Supplementary Note: Side-chain replacements in a nanobody directed at Streptomyces acyl carrier protein

Target, acyl carrier protein from Streptomyces (possibly a single domain of it): MKSEQSVHQALVALLDRTVEDLAPADIEWDSDLKDDLDIDSLARLEVIAAIEEHWSIKVPEEDAEELHTVRQTVDYIIEATNTPA

Starting nanobody, with both chains numbered sequentially from the first residue shown: EVQLVESGGGLVQPGGSLRLSCAASGVSLSIVEVGWFRQAPGKGREFVATHFKLGSLSRTNYADSVKGRFTISRDNAGNSVYLQMNSLRAEDTAVYYCLFRAYDKSRGYEVSYYWGQGTQVTVSS

In silico complex, binder last:
């Protein structure tokens, strides 16, 4: 099982390198991806693809739509990596 | 305010079965994880079972001491959780508590933990 902190650190780095004008210092656990981090629909697709590649998981569109905050996204990644594809 | 109400406890003989229920009332929450914990006399509260669900992902975990005998389940509507307890033993005697971990949409999806007040299960011949 991957630790919550290690997943969080990797996700912050992924967001920094995937989303323009987003600094790691601005990414908080309770940050809303759309409203706080300004991740629009195109950027969201890119972030989801990067998550799928980094952790070798699948994130169906209906699941991606439920990921509102950094914390929810970390929770999802942890559970998805503990479930074989 | 969210209130969790447990029910279904009682006195049962060894080898018997009970089904515990836990229902949330008072709010509509995005409940991501439900669980059961128990506390025997003179001991700390111990993990029994959890069920995680976020989107299409779900995962169920059991303490080794109950695996194969207890089954956690959840209503599709999401506000009720159950614990089916089979092949009960004297060591299962405890107060059983349900736990909800939920995101509160009105508070920026902050995570909150809600505990029930507990229901007594006594396994005695």
């Amino acid at each position: 099982m991957k630790s919550e902190q290690s997943v969080h650190q990797a996700l912050v780095a992924l967001l920094d390198r995937t989303v323009e004008d987003l600094a790691p210092a601005d990414i908080e656990w309770d940050s809303d991806l759309k409203d706080d981090l300004d991740i629009d629909s195109l950027a969201r697709l890119e972030v989801i693809a990067a998550i799928e590649e980094h952790w070798s998981i699948k994130v169906p569109e209906e699941d991606a739509e439920e990921l509102h905050t950094v914390r929810q996204t970390v929770d999802y990644i942890i559970e998805a990596t503990n479930t074989p594809a | 305010e969210v209130q969790l109400v447990e029910s279904g406890g009682g006195l049962v003989q060894p080898g018997g079965s009970l089904r515990l229920s836990c229902a949330a009332s008072g709010v509509s929450l995005s409940i991501v994880e439900v669980g059961w914990f128990r506390q025997a006399p003179g001991k700390g509260r111990e993990f029994v079972a959890t069920h995680f669900k976020l989107g299409s992902l779900s995962r169920t975990n059991y303490a080794d001491s109950v695996k194969g005998r207890f089954t956690i389940s959840r209503d599709n509507a999401g506000n009720s959780v159950y614990l089916q307890m089979n092949s009960l033993r004297a060591e299962d005697t405890a107060v059983y508590y349900c736990l909800f971990r939920a995101y509160d949409k009105s508070r920026g999806y902050e995570v909150s933990y809600y505990w029930g007040q507990g229901t007594q299960v006594t396994v005695s011949s």

All structures and binding effects described here were computed, not measured, and any of them could be wrong.

The first variant carried the replacement Phe52→Tyr, in CDR2. Its predicted affinity declined from that of the starting design, which remained the current lead. Phe52 had lain against target Glu79, whereas Tyr52 could not be placed with confidence. The two aromatic side chains differ by only one hydroxyl, and the contacts do not explain the decline.

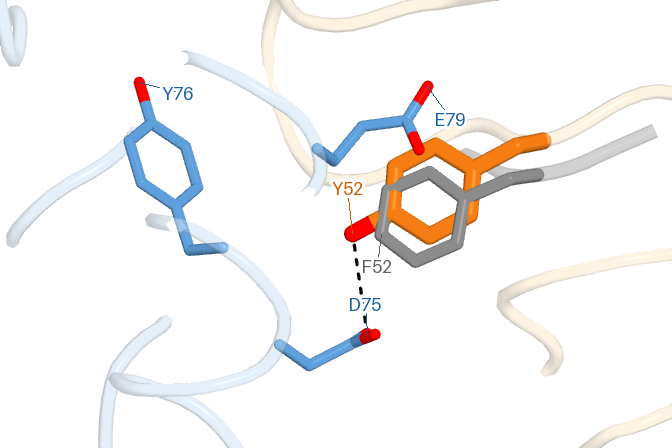
Close-up of Phe52→Tyr, with the old side chain in gray, the new one in orange and target residues Asp75, Tyr76 and Glu79 in blue. Only one of the repeated predictions is pictured each time, with dashes for its possible hydrogen bonds; the description keeps to bonds found in a majority of the models.

The next variant combined four CDR2 replacements: Leu54→Val, Ser56→Tyr, Leu57→Trp and Arg59→Asn. The interface was predicted to be less stable, and none of the four was carried forward. In the lead, Leu54 touched target Tyr76, Ser56 hydrogen-bonded to Asp63 through both backbone and side chain, Leu57 sat against Tyr76, Glu79 and Ala80, and Arg59 formed a salt bridge with Glu79. No reliable placement was obtained for the new residues. Losing the positive charge of Arg59 may have contributed, but the effects cannot be separated.

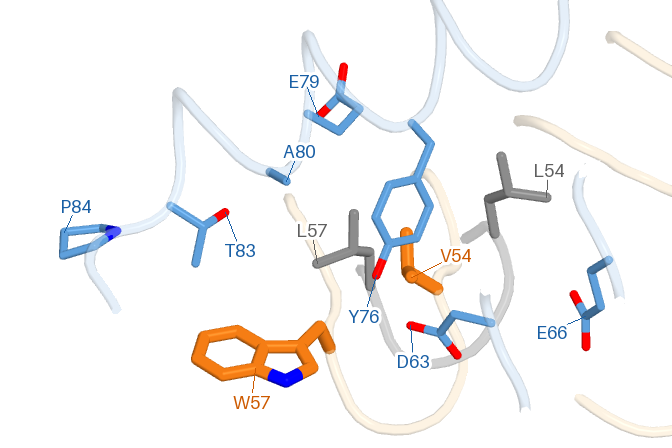
Close-up of Leu57→Trp and Leu54→Val, laid onto the pose of the earlier design, near target residues Asp63, Glu66, Tyr76, Glu79 and Ala80.

Leu54→Tyr was then examined alone. It was flagged as a possible affinity loss, and Leu54 was retained. Leu54 had made a nonpolar contact with target Tyr76, and the model gave no dependable position for Tyr54. The greater bulk of tyrosine may have been poorly accommodated here, although the contacts cannot confirm this.

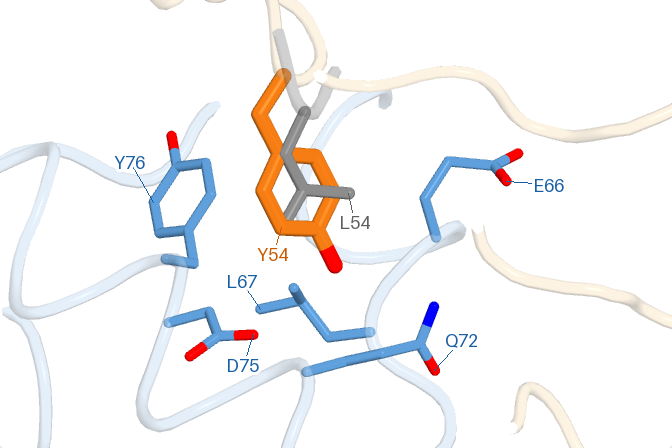
Close-up of Leu54→Tyr with target residues Glu66, Leu67, Gln72, Asp75 and Tyr76.

In CDR3, Tyr103→Leu was introduced. For this variant, binding to the target was predicted to deteriorate, and the current lead was unchanged. Tyr103 had lain against target Gln72 and hydrogen-bonded to Asp75. The contacts of Leu103 could not be assigned confidently, but leucine has no polar group in its side chain with which to replace that hydrogen bond, a likely reason for the decline.

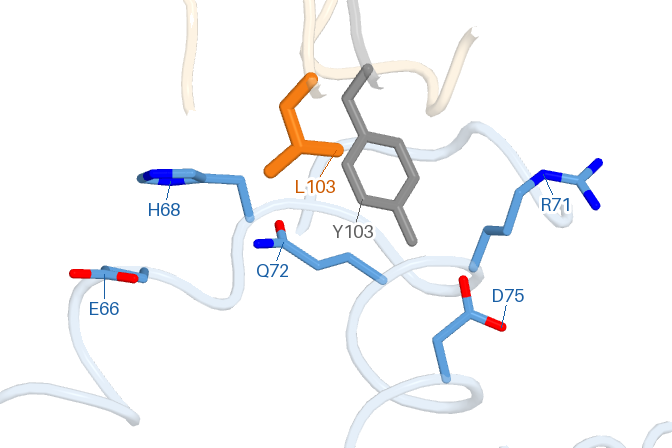
Close-up of Tyr103→Leu with target residues Glu66, His68, Arg71, Gln72 and Asp75.

Arg101→Gln, also in CDR3, was likewise predicted to lower affinity relative to the current lead, and Arg101 was kept. Its salt bridge with target Asp75 was the only contact listed for it. Glutamine is polar but uncharged and cannot form a salt bridge, which probably accounts for the loss, although the new side chain was not confidently resolved.

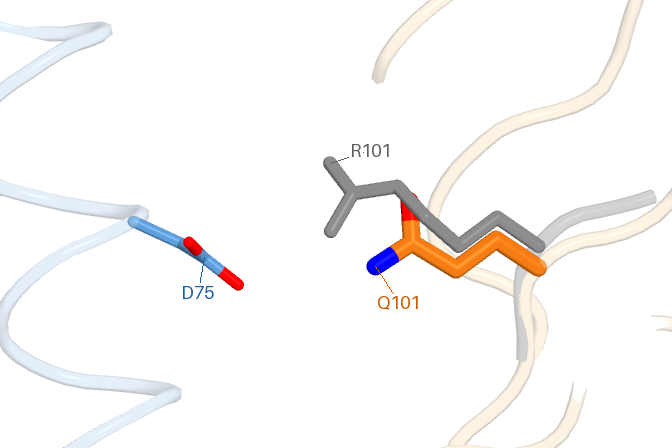
Close-up of Arg101→Gln with target residue Asp75.

Tyr103→Ser returned to the position facing target Gln72 and Asp75. The resulting interface was predicted to be less stable than that of the lead, and the replacement was not adopted. Serine retains a hydroxyl but lacks the aromatic ring, so the decline suggests that a hydroxyl alone was not enough. The placement of Ser103 itself remained uncertain.

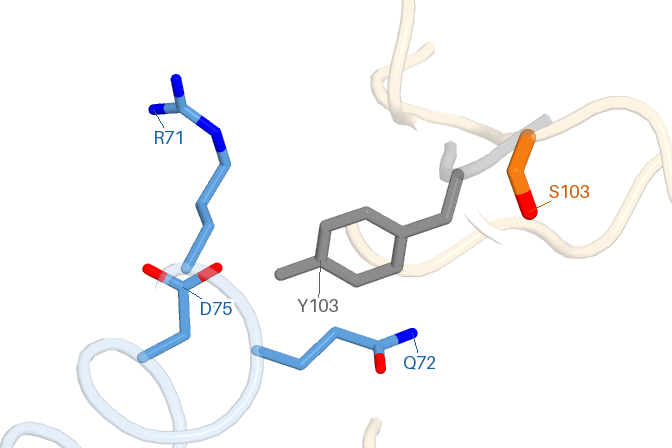
Close-up of Tyr103→Ser with target residues Arg71, Gln72 and Asp75.

Leu57→Ile exchanged one branched aliphatic residue of CDR2 for another. It was flagged as a possible no-op for affinity, and the lead kept Leu57. Ile57 was modelled against the same three target residues as Leu57, namely Tyr76, Glu79 and Ala80, while the binder's Phe52 gained a contact with target Asp75. The similar size and nonpolar character of the two side chains plausibly explain the near-equivalence.

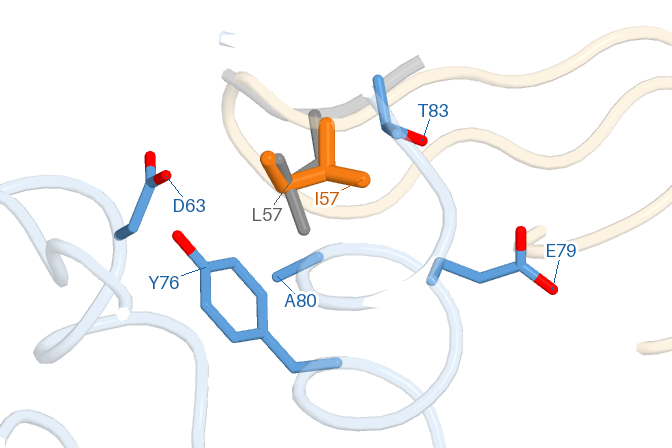
Close-up of Leu57→Ile with target residues Asp63, Tyr76, Glu79, Ala80 and Thr83.

Tyr103→Ile placed a branched aliphatic side chain at the CDR3 position already described. Binding was predicted to deteriorate, and Tyr103 stayed in the lead. Like leucine, isoleucine offers neither an aromatic ring nor a hydroxyl, so it could not be expected to reproduce both the contact with target Gln72 and the hydrogen bond to Asp75. Its own pose was unresolved.

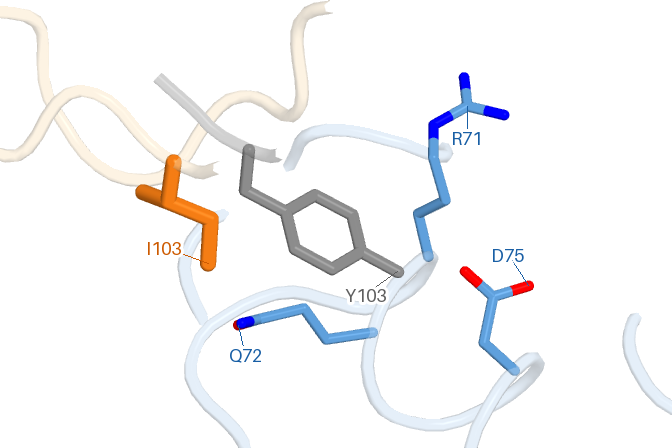
Close-up of Tyr103→Ile with target residues Arg71, Gln72 and Asp75.

Gly55→Gln altered the CDR2 glycine whose backbone hydrogen-bonded to target Glu66. The predicted affinity fell below that of the current lead, so Gly55 was retained. The model did not settle on a trustworthy arrangement for Gln55. Glycine has no side chain beyond a hydrogen, and the added bulk may have disturbed the close backbone contact.

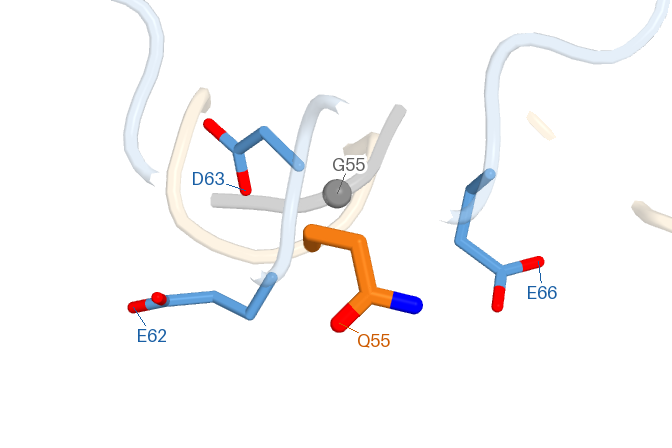
Close-up of Gly55→Gln with target residues Glu62, Asp63 and Glu66.

Gly55→Ile tested a nonpolar side chain at the same place. Again the interface was predicted to be less stable, and the lead did not change. Ile55 had no well-defined contacts. Because a polar and a nonpolar replacement both fared worse, size is a more likely common cause than polarity.

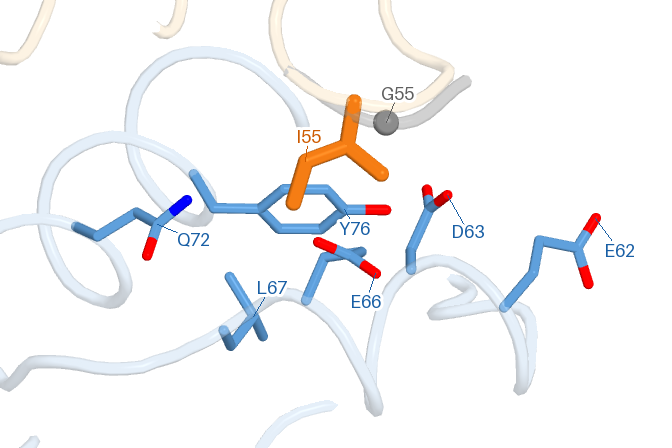
Close-up of Gly55→Ile with target residues Glu62, Asp63, Glu66, Leu67 and Tyr76.

Another four-part CDR2 variant contained Phe52→Arg, Ser56→Asn, Leu57→Trp and Arg59→Asn. It was flagged as a possible affinity loss, and all four replacements were set aside. They affected the contacts of Phe52 and Arg59 with target Glu79, of Ser56 with Asp63, and of Leu57 with Tyr76, Glu79 and Ala80. None of the substitutes could be positioned with confidence. Leu57→Trp and Arg59→Asn had also occurred together in the earlier combination, so neither variant shows which replacement was harmful.

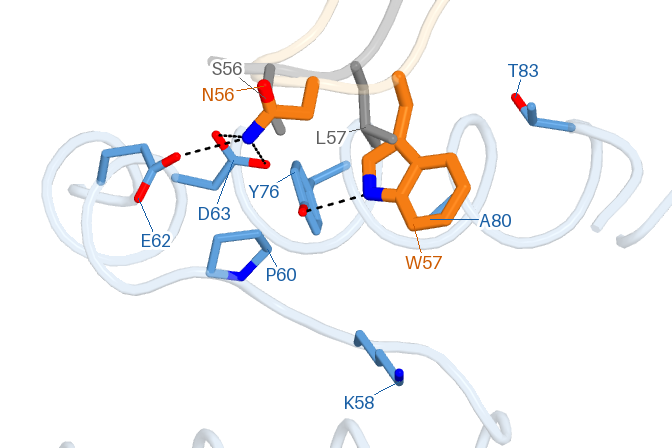
Close-up of Leu57→Trp and Ser56→Asn with target residues Lys58, Pro60, Glu62, Asp63 and Tyr76.

Glu110→Lys reversed a charge in CDR3. Binding to the target was predicted to improve, and this variant became the current lead. Glu110 had made no steady contact with the target, whereas Lys110 was modelled against target Asp30. The change from a negative to a positive side chain near an acidic residue is a plausible reason for the gain.

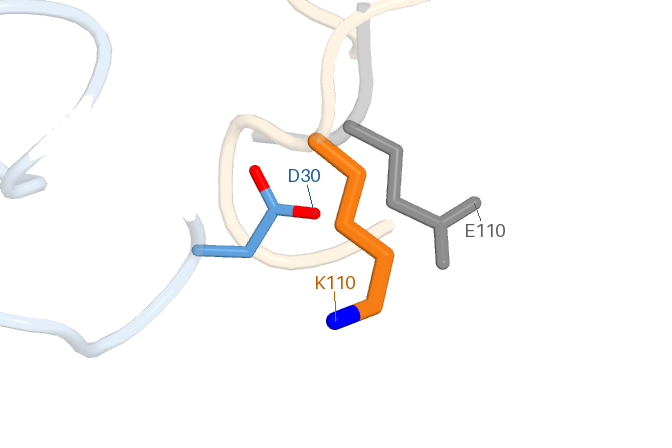
Close-up of Glu110→Lys with target residue Asp30.

Val111→Glu was made next to the new Lys110. Affinity was predicted to improve over the current lead, and Glu111 was carried forward. Both Val111 and Glu111 lay against target Arg71, and the binder's Tyr103 also gained a contact with Arg71. Glu111 came near target Asp75, which has the same charge, but its attraction to the oppositely charged Arg71 may have outweighed that cost.

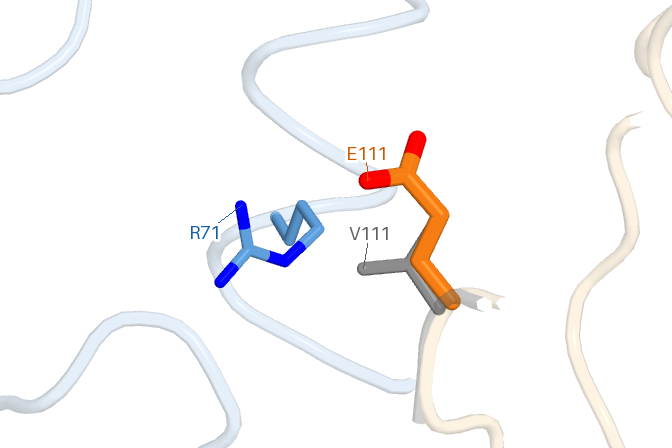
Close-up of Val111→Glu with target residue Arg71.

The following variant joined Phe52→Tyr and Ser56→Thr in CDR2 with Arg101→Lys and Ser112→Tyr in CDR3. Its interface was predicted to be more stable, and all four replacements entered the lead. Tyr52 kept the contact with target Glu79, and Lys101 kept the salt bridge with Asp75. Thr56 preserved both hydrogen bonds to Asp63 and also lay against Glu62 and Asp63. Tyr112, like Ser112, had no steady target contact. Elsewhere, Arg59 exchanged its salt bridge with Glu79 for a hydrogen bond to that residue's backbone, and Tyr103 lost its contact with Arg71. The retained positive charge at 101 fits the result, but the gain cannot be assigned to any single replacement.

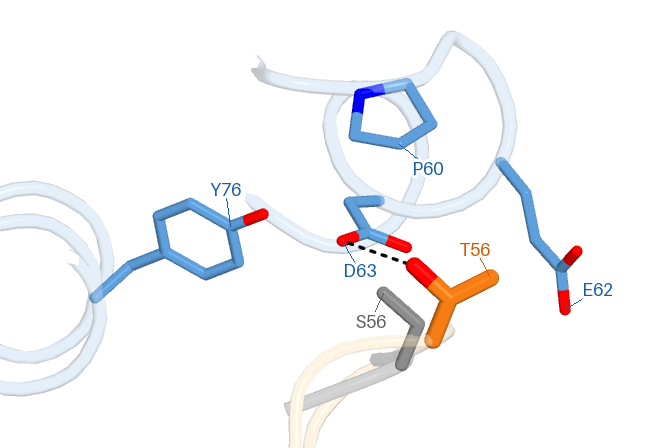
Close-up of Ser56→Thr with target residues Pro60, Glu62, Asp63 and Tyr76.

Tyr103→Gly removed the side chain at position 103 in this new background. It was flagged as a possible affinity loss, and Tyr103 remained. The contact with target Gln72 and the hydrogen bond to Asp75 both disappeared. Lys110 gained a salt bridge with target Asp30 and Glu111 gained contacts with Gln72, yet these apparently did not compensate for the missing aromatic, polar side chain.

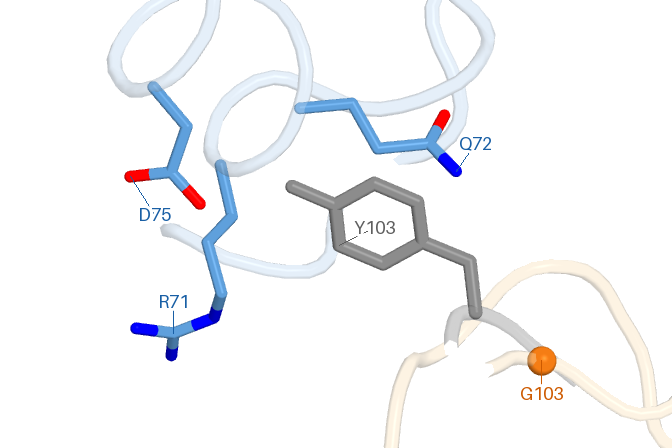
Close-up of Tyr103→Gly with target residues Arg71, Gln72 and Asp75.

Leu54→Tyr was repeated in the updated lead. Binding was predicted to deteriorate greatly, and Leu54 was again retained. Tyr54 lost the contact with target Tyr76, but it lay against Glu66 and Leu67 and hydrogen-bonded to Gln72 and to the backbone of Glu66. Arg59 also regained its salt bridge with Glu79. The listed contacts therefore do not explain so large a decline.

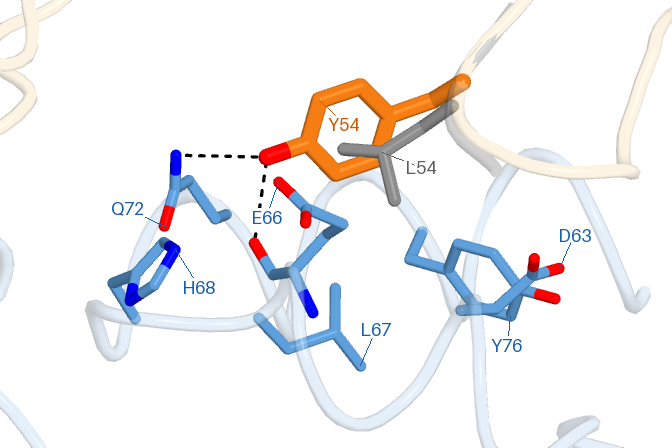
Close-up of Leu54→Tyr with target residues Asp63, Glu66, Leu67, Gln72 and Tyr76.

Tyr52→Phe restored the original residue at position 52 while leaving the rest of the lead intact. A large decline in affinity was predicted, and Tyr52 was kept. Both side chains touched target Glu79, and Arg59 regained a salt bridge with that residue, while Leu54 lost its contact with Glu66. The contacts do not account for the size of the effect. Since Phe52→Tyr had fared worse in the starting design, the preference at this position appears to depend on the surrounding sequence.

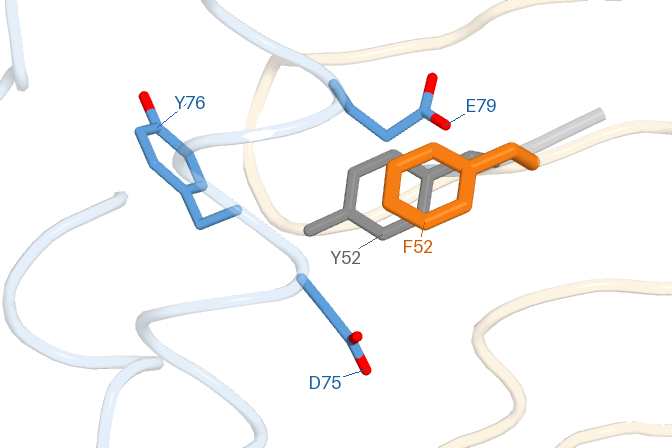
Close-up of Tyr52→Phe with target residues Asp75, Tyr76 and Glu79.

Val32→Ile enlarged a nonpolar side chain in CDR1. The interface was predicted to be more stable, and Ile32 was adopted. Val32 had made no steady target contact, whereas Ile32 reached target Gln72, plausibly because of its extra size. Tyr109 and Glu111 gained hydrogen bonds to Gln72, the former through its backbone. In exchange, Tyr103 lost its contacts with Gln72 and Asp75.

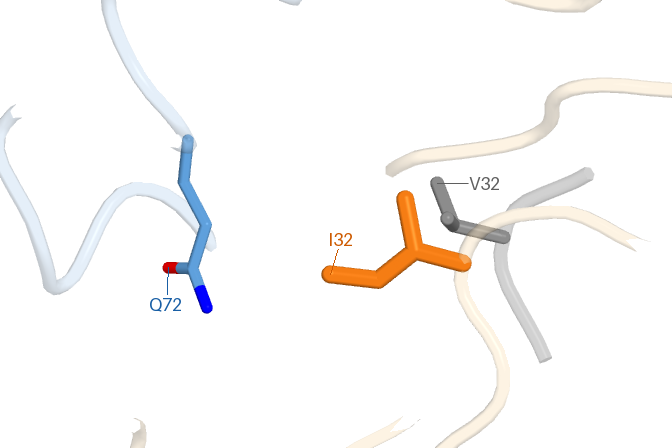
Close-up of Val32→Ile with target residue Gln72.

This Ile32 variant was the overall best, with a predicted affinity far better than that of the starting design. Its sequence is: EVQLVESGGGLVQPGGSLRLSCAASGVSLSIIEVGWFRQAPGKGREFVATHYKLGTLSRTNYADSVKGRFTISRDNAGNSVYLQMNSLRAEDTAVYYCLFKAYDKSRGYKEYYYWGQGTQVTVSS

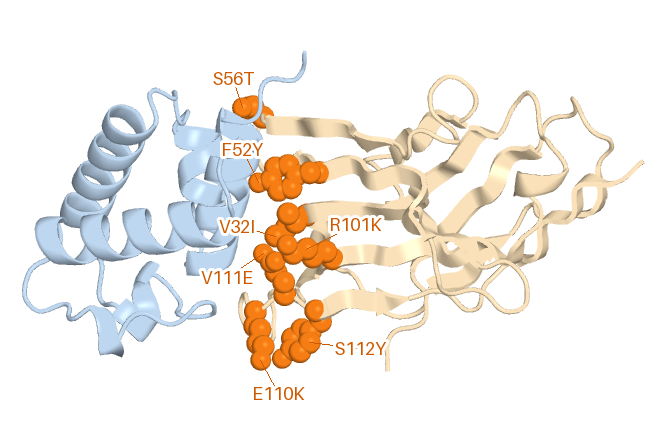
The whole final complex, with the target in pale blue, the binder in pale orange and the side chains that differ from the starting design as orange spheres.

Taken together, the predictions favor a binder that matches the charges of this target and keeps compact nonpolar residues in CDR2. A positive side chain is favored at 101, facing target Asp75, and at 110, near Asp30; neutral glutamine at 101 should be avoided. Glutamate at 111 is favored beside target Arg71 despite the nearby Asp75. Leucine is preferred at 54, where tyrosine fared worse in two backgrounds, while leucine and isoleucine appear interchangeable at 57. Glycine is favored at 55, since both larger replacements fared worse. At 56, serine and threonine can both bond to target Asp63, although the benefit of threonine was not isolated. Tyrosine is favored at 52 only in the later background. At 103, tyrosine outperformed leucine, isoleucine, serine and glycine, but its modelled contacts vanished once Ile32 was present, and its importance there was not retested. Isoleucine at 32 adds a useful contact with target Gln72. Arg59 contacts Glu79 and is best retained, with the caution that it was replaced only in combinations.